Engineer: A phenylalanine on a β-strand stands out at this site. The target is a maltose acetyltransferase domain-containing protein from Secundilactobacillus paracollinoides, and the binder is a 75-residue minibinder.

Target: MTTNEERMLSGQLYNVYDTDLAKKTDRKQTLLASINDPSTTTDVQPKFRQLLGKTGAHFYIEPPFFCDFGDNITLGDDVYINTNAVFLDSGRITIGSRVLIGPRVSLFAASHPIAADVRTKMVSRWSPHRNRR

Starting binder: MPWPDDYTNQTIIIFINMKGMIVTVDDEEVEVEELAEGKYKAVATVKDKKGKERKLTITAAVDKKGDIYLKMKLS

The two are predicted to dock like this:
Amino acid sequence: MTTNEERMLSGQLYNVYDTDLAKKTDRKQTLLASINDPSTTTDVQPKFRQLLGKTGAHFYIEPPFFCDFGDNITLGDDVYINTNAVFLDSGRITIGSRVLIGPRVSLFAASHPIAADVRTKMVSRWSPHRNRR
Amino acid sequence: MPWPDDYTNQTIIIFINMKGMIVTVDDEEVEVEELAEGKYKAVATVKDKKGKERKLTITAAVDKKGDIYLKMKLS
């Protein structure tokens, strides 16, 4: 049986109010609150290892950081992500090895929307060289 | 903080799915080349933290499951 999260990640129709997704959101918010606390004096990188899915041996992420869930994000090895990154991982996100990401990078993993008109608008906007006006 | 200073401070926004990729650098759209279905490359001129113009190369792929693979390199 396909789970609601599997439907979300594959771009199928899914229930946004699912309790398993709500638990994943609560976990993410708890970890991010600790990661993004400007008063912390402890190393937050171990909390990033708890937040994210798979990672290589060496990475560093400068807070603040935001994501939808966290565990749908995979990092390769030797990855640096500077401050104010936003990775919306309702689709899976994989960052390759030896990647340096500067501050204020937003990466939106576009999943299949529930409404067909939203998907059509995304496709039209992202069609290069299309000029009707 | 172990990593080098070799990055841009400009804001980069990437939208990507099976049908395309859109990249902006400080709200300016960057030309995106489709190498194959679900495979994209963009090369942007950006400024590093010292104000020197550099090339930012973004390569991305979206597989049939919708999984996104991203690689970025400043040169």
């Amino acid at each position: 049986m396909t789970t609601n999260e599997e439907r979300m990640l594959s771009g199928q129709l899914y229930n946004v109010y699912d309790t398993d997704l709500a638990k994943k959101t609560d976990r993410k918010q708890t970890l991010l609150a600790s990661i993004n606390d400007p008063s912390t004096t402890t190393d937050v990188q171990p909390k990033f290892r708890q937040l994210l899915g798979k990672t290589g041996a060496h990475f560093y992420i400068e807070p603040p950081f935001f994501c939808d869930f966290g565990d749908n994000i995979t990092l390769g090895d030797d990855v640096y992500i500077n401050t104010n990154a936003v990775f919306l991982d309702s689709g899976r996100i994989t960052i390759g090895s030896r990647v340096l990401i500067g501050p204020r990078v937003s990466l939106f993993a576009a999943s299949h929307p529930i409404a067909a008109d939203v998907r059509t608008k995304m496709v039209s906007r992202w069609s290069p060289h299309r000029n009707r006006r | 903080m172990p990593w080098p200073d070799d990055y841009t401070n400009q804001t980069i926004i990437i939208f990507i799915n099976m049908k395309g990729m859109i990249v902006t650098v400080d709200d300016e759209e960057v030309e995106v080349e489709e190498l194959a279905e679900g495979k994209y490359k963009a090369v942007a001129t950006v400024k590093d933290k010292k104000g020197k113009e550099r090339k930012l190369t973004i390569t991305a792929a979206v597989d049939k499951k919708g999984d996104i693979y991203l690689k970025m390199k400043l040169s």

How do they meet?

Analyst: Every structure and outcome here is a computed prediction of binding, not a measurement. The binder's first strand pairs with the target's Arg104 to Phe108, that phenylalanine, and its sixth with Arg92 to Gly96. Its N-terminal loop lies across the target's Tyr60, Tyr80 and Leu100. Residues numbered above 75 are always the target's, and I flag any lower ones that are. Each candidate is compared with the reference, the best design so far.

Engineer: What happens with I12F/F15I/M21R/M72I?

Analyst: Ile12 pairs with Arg104 and Ser106 and touches Val105. Phe15 rests on Phe108 and Trp126, Met72 meets Ile101, and Met21 has no lasting contact. The candidate is predicted to bind more weakly. No reliable pose emerges, so the responsible replacement is unclear.

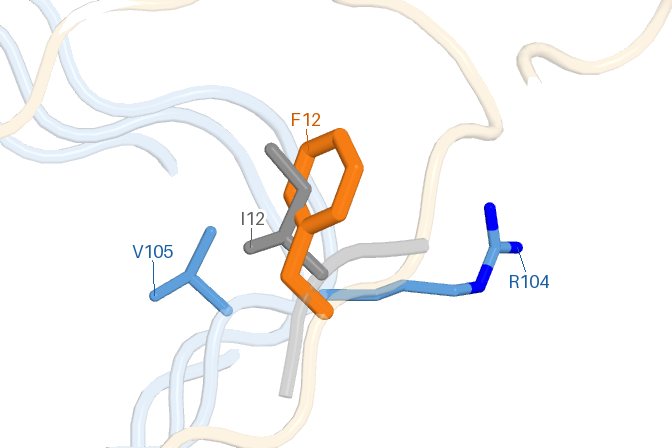
I12F near Arg104 and Val105, with the old side chain gray, the new one orange and target residues blue. In every panel, a dashed line is a polar contact in that particular model; the text counts only contacts that most of the models share.

Engineer: And D6Y/I16V?

Analyst: Asp6 has no stable partner, while Ile16 only grazes Leu107 through Ala110. Predicted binding is much tighter, making this the reference. Tyr6 lies against Pro103, Val16 forms a backbone hydrogen bond with Phe108, and Tyr7 bonds to the Gly102 backbone. A ring covering proline and better strand pairing could both help, though neither is isolated.

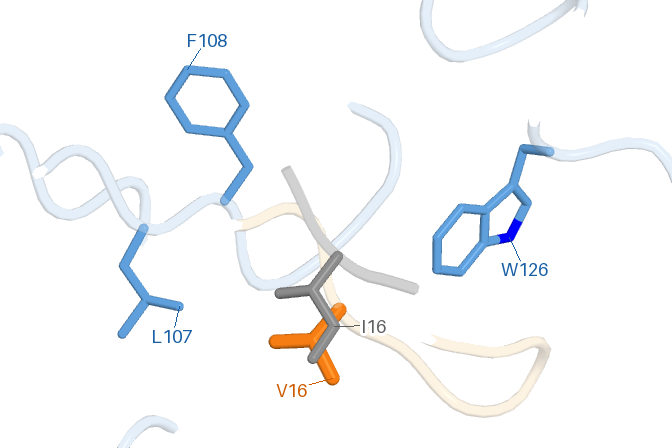
I16V beside Leu107, Phe108 and Trp126.

Engineer: What about W3Y/V16F/I22A/L70I?

Analyst: Trp3 covers Tyr80 and Leu100, Val16 pairs with Phe108, and Ile22 is free of the target. Leu70 pairs with Thr94 and Gly96 while touching Ile95 and Leu107. This one is predicted to bind more weakly. The strand bonds survive, but Tyr3 misses Leu100 and Tyr69 leaves Gly96. Isoleucine's branching near the backbone may fit position 70 less well.

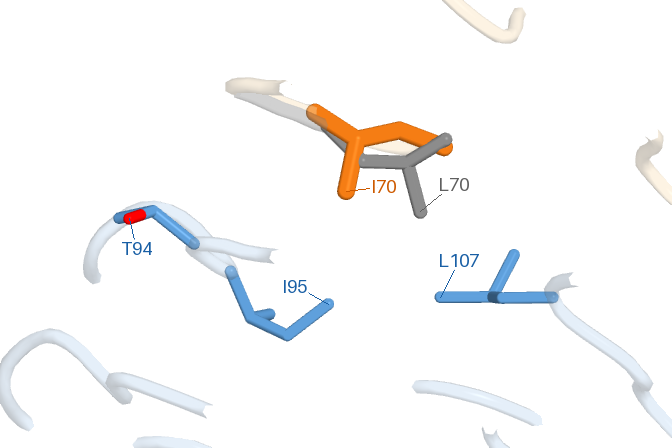
L70I with Thr94, Ile95 and Leu107.

Engineer: How does W3F/I68V/L70F fare?

Analyst: Trp3 and Leu70 start as before, and Ile68 pairs with Arg92 and Thr94 and touches Ala109. The prediction is tighter binding, so all three carry forward. Phe3 keeps Tyr80, Val68 gives up Ala109, Phe70 retains leucine's partners, and Tyr6 gains Gly102. Perhaps the ring fills the greasy space by Ile95 and Leu107 better, with the smaller valine making room.

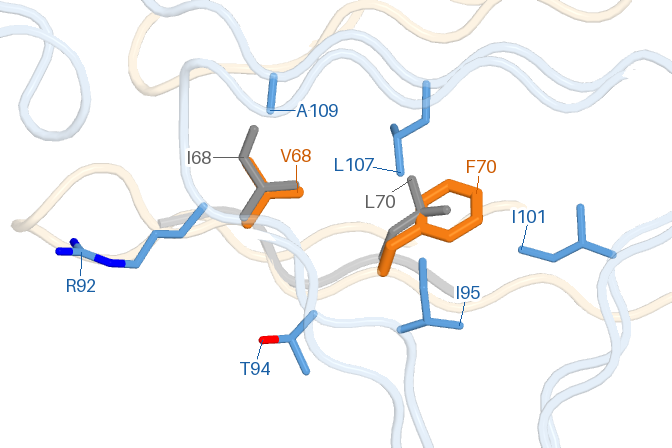
L70F and I68V among Arg92, Thr94, Ile95, Leu107 and Ala109.

Engineer: Suppose the replacements are N9D/I13W/K19R/K65R.

Analyst: Ile13 sits against Ser106 and Phe108. Asn9 brushes Arg104, Lys65 skims the target's Leu9 and Ser10, and Lys19 has no partner. Predicted binding is about the same, and the reference stays. Trp13 keeps those neighbours, Asp9 makes a backbone bond to Arg104, and Arg19 reaches Trp126 and Asn131. Arg65 approaches the similarly charged Arg92, possibly offsetting any gain.

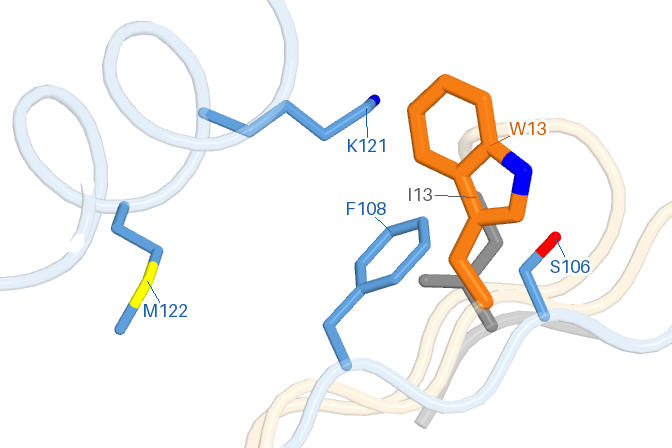
I13W near Ser106, Phe108 and Met122.

Engineer: What does F15Y/E29Q do?

Analyst: Phe15 nestles among Phe108, Met122 and Trp126, whereas Glu29 makes no regular contact. The prediction hardly moves, so neither is kept. In a shifted pose, Tyr15 holds Phe108 and trades the others for Ile114, while Met1 and Pro4 meet Tyr80. The added hydroxyl seems tolerated.

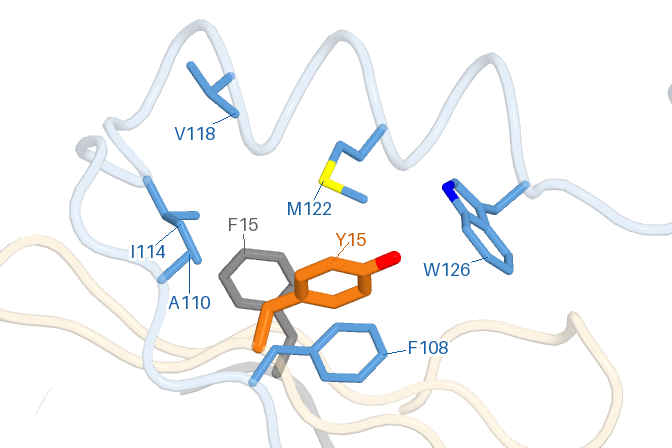
F15Y with Phe108, Ile114, Met122 and Trp126.

Engineer: Take Y7Q/F15M/I22L/F70Y.

Analyst: Tyr7 bonds to the Gly102 backbone and touches Val105, and Ile22 grazes Trp126. Phe15 lies by Phe108, and Phe70 by Ile95 and Leu107. Binding is predicted to be much weaker. Met15 spreads onto Ala110 and Ile114, and Tyr70 bonds to the Phe108 backbone, but Gln7 touches only Pro103. Losing the Tyr7 ring or pushing a hydroxyl into hydrophobic surroundings could outweigh those additions.

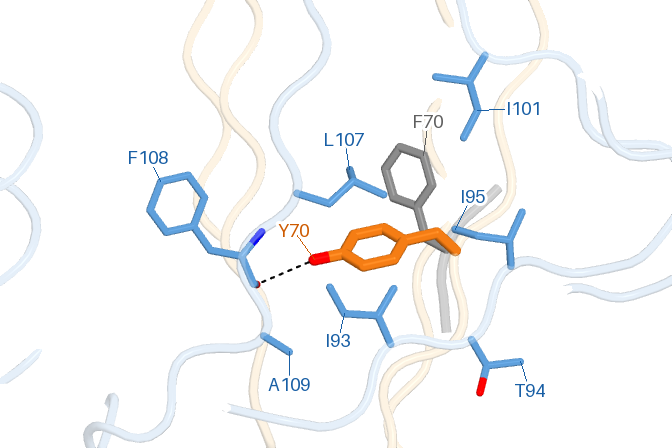
F70Y among Ile93, Ile95, Leu107 and Phe108.

Engineer: Where does Q10E/V25I/Y69D land?

Analyst: Gln10 lightly touches Pro103 and Arg104, Tyr69 leans on Thr94, and Val25 has no target partner. The candidate is predicted to bind far more weakly. The pose moves, Glu10 makes a backbone bond to Arg104, and Asp69 only skims Thr94 and Gly96. These small contact changes do not explain so large a drop.

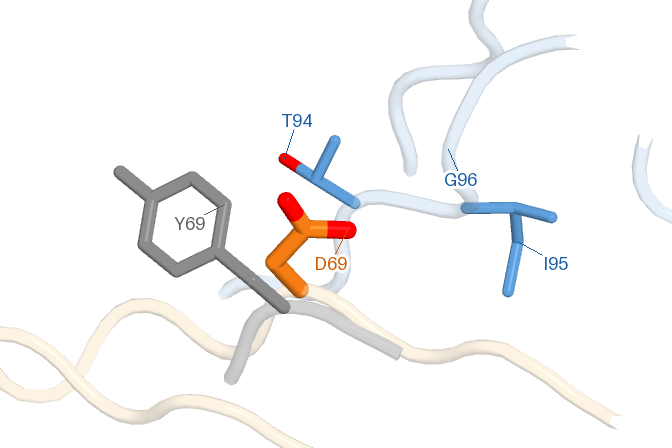
Y69D beside Thr94, Ile95 and Gly96.

Engineer: And the pair F3L/E29D?

Analyst: Phe3 rests against Tyr80, and Glu29 stays clear of the target. Weaker binding is predicted. Leu3 reaches Tyr80 and Asn82, but Tyr6 loses Gly102. A flat ring may seat this loop better than leucine, although Asp29 could matter indirectly.

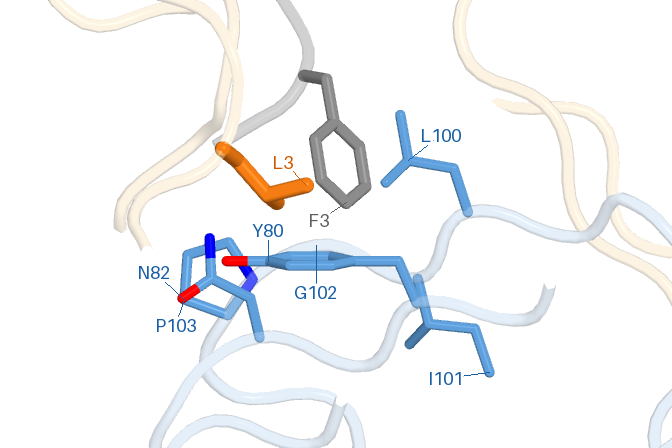
F3L near Tyr80, Asn82 and Gly102, with the old binder laid onto the new pose.

Engineer: What comes of Y7I/I14Q/M18T?

Analyst: Tyr7 engages Gly102 and Val105, Ile14 pairs with Ser106 and Phe108 while touching Leu107, and Met18 brushes the target's Ser10. Predicted binding weakens sharply. Ile7 and Thr18 have no lasting contacts, and Gln14 merely touches Phe108. As the pose shifts, Thr11 takes over pairing with Arg104 and Ser106. The strand appears to slip, perhaps because polar glutamine suits Leu107 poorly or the Tyr7 anchor is gone.

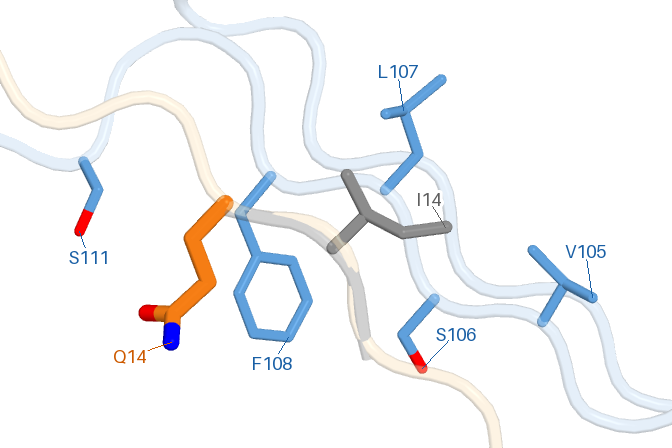
I14Q along Val105, Ser106, Leu107 and Phe108.

Engineer: How about F15I/V16F/I22S?

Analyst: Phe15 contacts Phe108, Met122 and Trp126, Val16 pairs with Phe108, and Ile22 just reaches Trp126. Predicted binding is essentially unchanged, leaving the reference in place. The pose shifts, Ile15 keeps only Phe108, and Phe16 preserves the backbone bond. Contact with Met122 and Trp126 therefore looks dispensable.

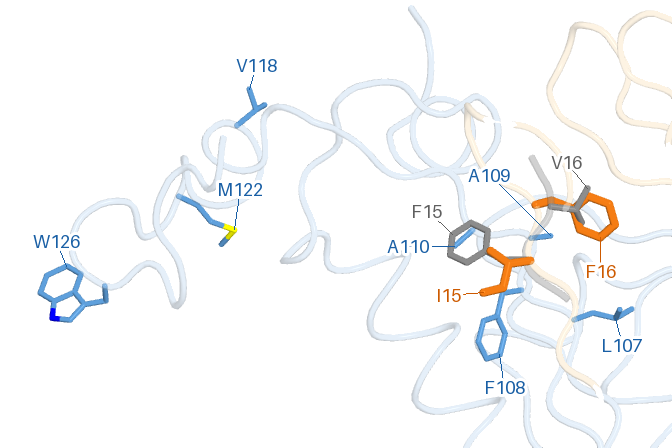
F15I and V16F near Phe108, Met122 and Trp126.

Engineer: Consider P4G/K19L/E29D.

Analyst: Pro4 grazes Asn82, and neither Lys19 nor Glu29 holds the target. The prediction is much weaker binding, with no dependable pose. Contacts offer no explanation, though exchanging rigid proline for flexible glycine might loosen the N-terminal loop.

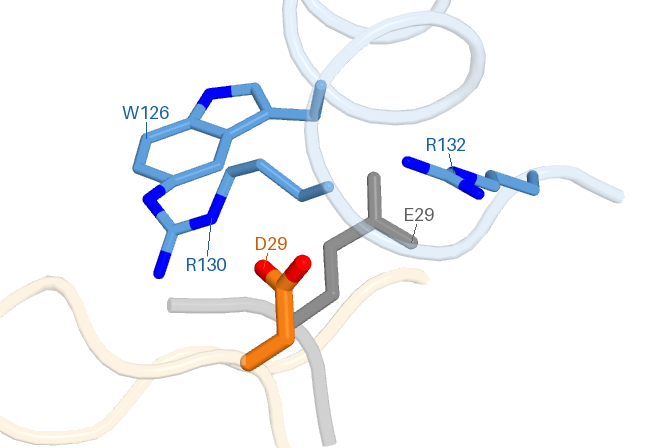
E29D with Trp126, Arg130 and Arg132.

Engineer: What is the result for Q10E/F15Y/M18K/Y69D?

Analyst: Gln10 skims Pro103 and Arg104, Phe15 sits in the Phe108 cluster, Met18 brushes the target's Ser10, and Tyr69 touches Thr94. This candidate is predicted to bind more tightly and becomes the reference. Tyr15 keeps Phe108, the other new residues touch only lightly, and Asn9 bonds to Arg104 as Thr11 lets go. The cause is unclear. Q10E and Y69D also appear in the much weaker candidate with V25I, so their accompanying replacements evidently matter.

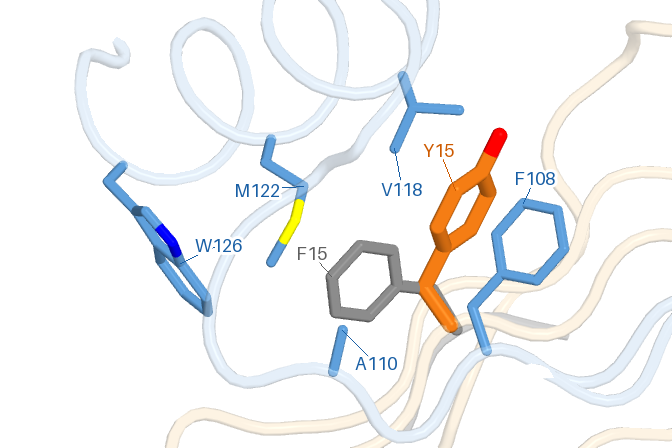
F15Y beside Phe108, Met122 and Trp126.

Engineer: And M1I/F3Y/V16S/I22V?

Analyst: Met1 touches Asp78, Phe3 now spans Tyr80 and Leu100, Val16 pairs with Phe108, and Ile22 has no partner. Far weaker binding is predicted, and no pose is trustworthy. Serine supports strands less well than valine, and tyrosine at position 3 again accompanies a decline, but either is only a suspect.

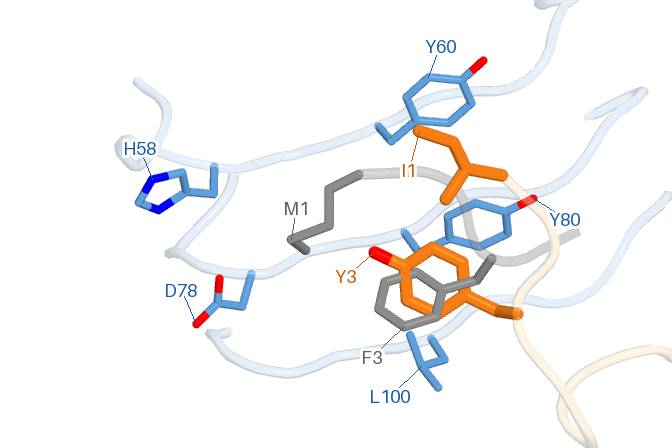
F3Y and M1I near the target's Tyr60, Asp78, Tyr80 and Leu100.

Engineer: What follows from E10S/D67Q?

Analyst: Glu10 lies loosely by Pro103 and Arg104, while Asp67 forms a salt bridge with Arg92. The pair is predicted to bind more weakly. Gln67 still touches Arg92 and hydrogen-bonds to Thr94, but the bridge disappears, as do bonds from Thr8 and Asn9 to Arg104. Removing negative charge near these arginines is a plausible cost.

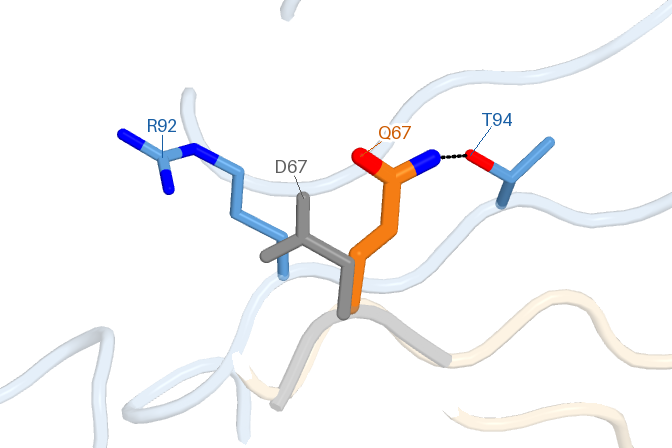
D67Q with Arg92 and Thr94.

Engineer: How does M1S/F70Y/K71E compare?

Analyst: Met1 meets Asp78, Phe70 sits against Ile95 and Leu107, and Lys71 lies along Val99. Predicted binding is a great deal weaker. The pose moves, Ser1 leaves Asp78, Glu71 only grazes Val99, and Tyr70 adds Ile93. Both candidates with Tyr70 fall sharply, suggesting that its hydroxyl is costly to bury, though it never changes alone.

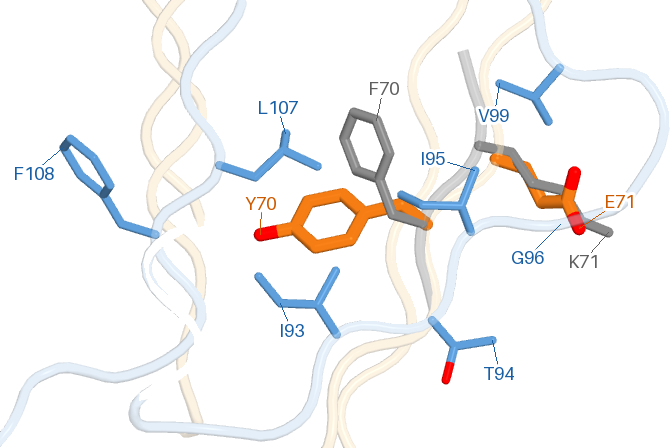
F70Y and K71E among Ile93, Ile95, Val99 and Leu107.

Engineer: What about I14F/Y15W/D27M?

Analyst: Ile14 pairs with Ser106 and Phe108 beside Leu107, Tyr15 rests on Phe108, and Asp27 has no regular contact. It is predicted to bind much more weakly, without a credible pose. Two enlarged neighbours may crowd the strand pairing.

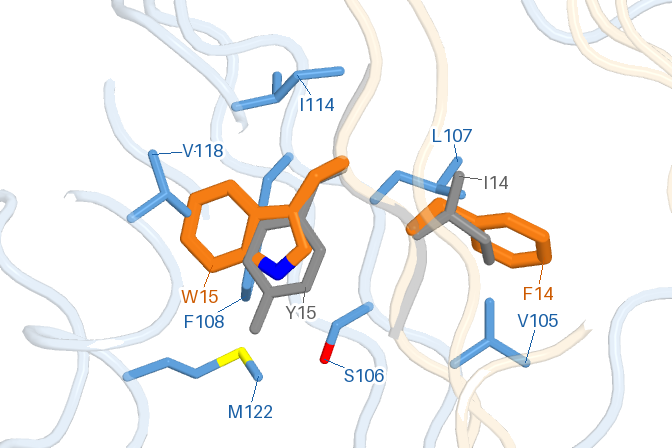
I14F and Y15W near Ser106, Leu107 and Phe108.

Engineer: And M1P/F3W/Y7F/V68I?

Analyst: Met1 touches Asp78, Phe3 covers Tyr80 and Leu100, Tyr7 meets Pro103, and Val68 pairs with Arg92 and Thr94. The prediction is considerably weaker binding. Pro1 leaves Asp78, but Trp3 and Phe7 keep their partners, and Ile68 regains Ala109. Contacts explain little, although isoleucine might crowd Phe70.

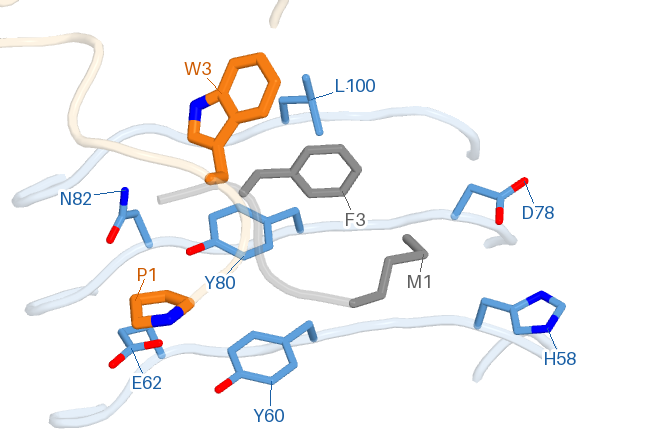
F3W and M1P near the target's Tyr60, Asp78, Tyr80 and Leu100.

Engineer: Which design is best overall?

Analyst: The one carrying W3F/D6Y/Q10E/F15Y/I16V/M18K/I68V/Y69D/L70F. Its interface is modelled with confidence, and it is predicted to bind far more tightly than the start.

Final binder: MPFPDYYTNETIIIYVNKKGMIVTVDDEEVEVEELAEGKYKAVATVKDKKGKERKLTITAAVDKKGDVDFKMKLS

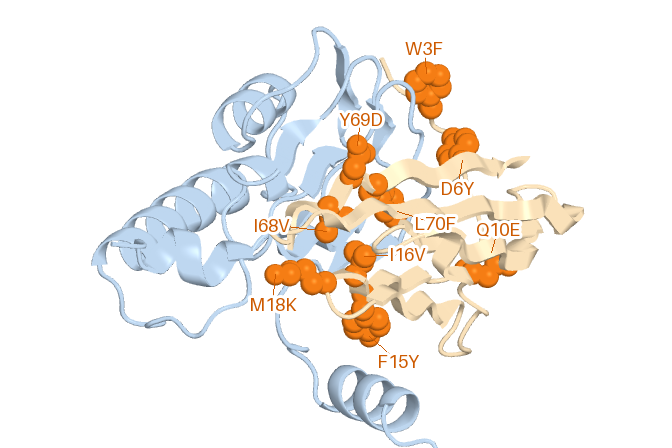
The whole final complex, with the target pale blue, the binder pale orange and side chains that differ from the start as orange spheres.

Engineer: So what does this target want from a binder?

Analyst: The predictions favor two paired strands: binder positions 12 to 16 along Arg104 to Phe108, and 68 to 70 along Arg92 to Gly96. They favor isoleucines at 12 and 14, valines at 16 and 68, and phenylalanine at 70 against Ile95 and Leu107, with acidic Asp67 facing Arg92. In the N-terminal loop, they favor Met1 by Asp78, Phe3 on Tyr80, a retained Pro4, and tyrosines at 6 and 7 over Leu100 to Pro103. Positions 13 and 15, beside Phe108, tolerate some variety in hydrophobic or aromatic side chains.

The predictions argue against tyrosine at 3 or 70, polar or bulkier residues at 14, and removing Tyr7 or the charge at 67. Since replacements always come in groups, each preference remains an inference.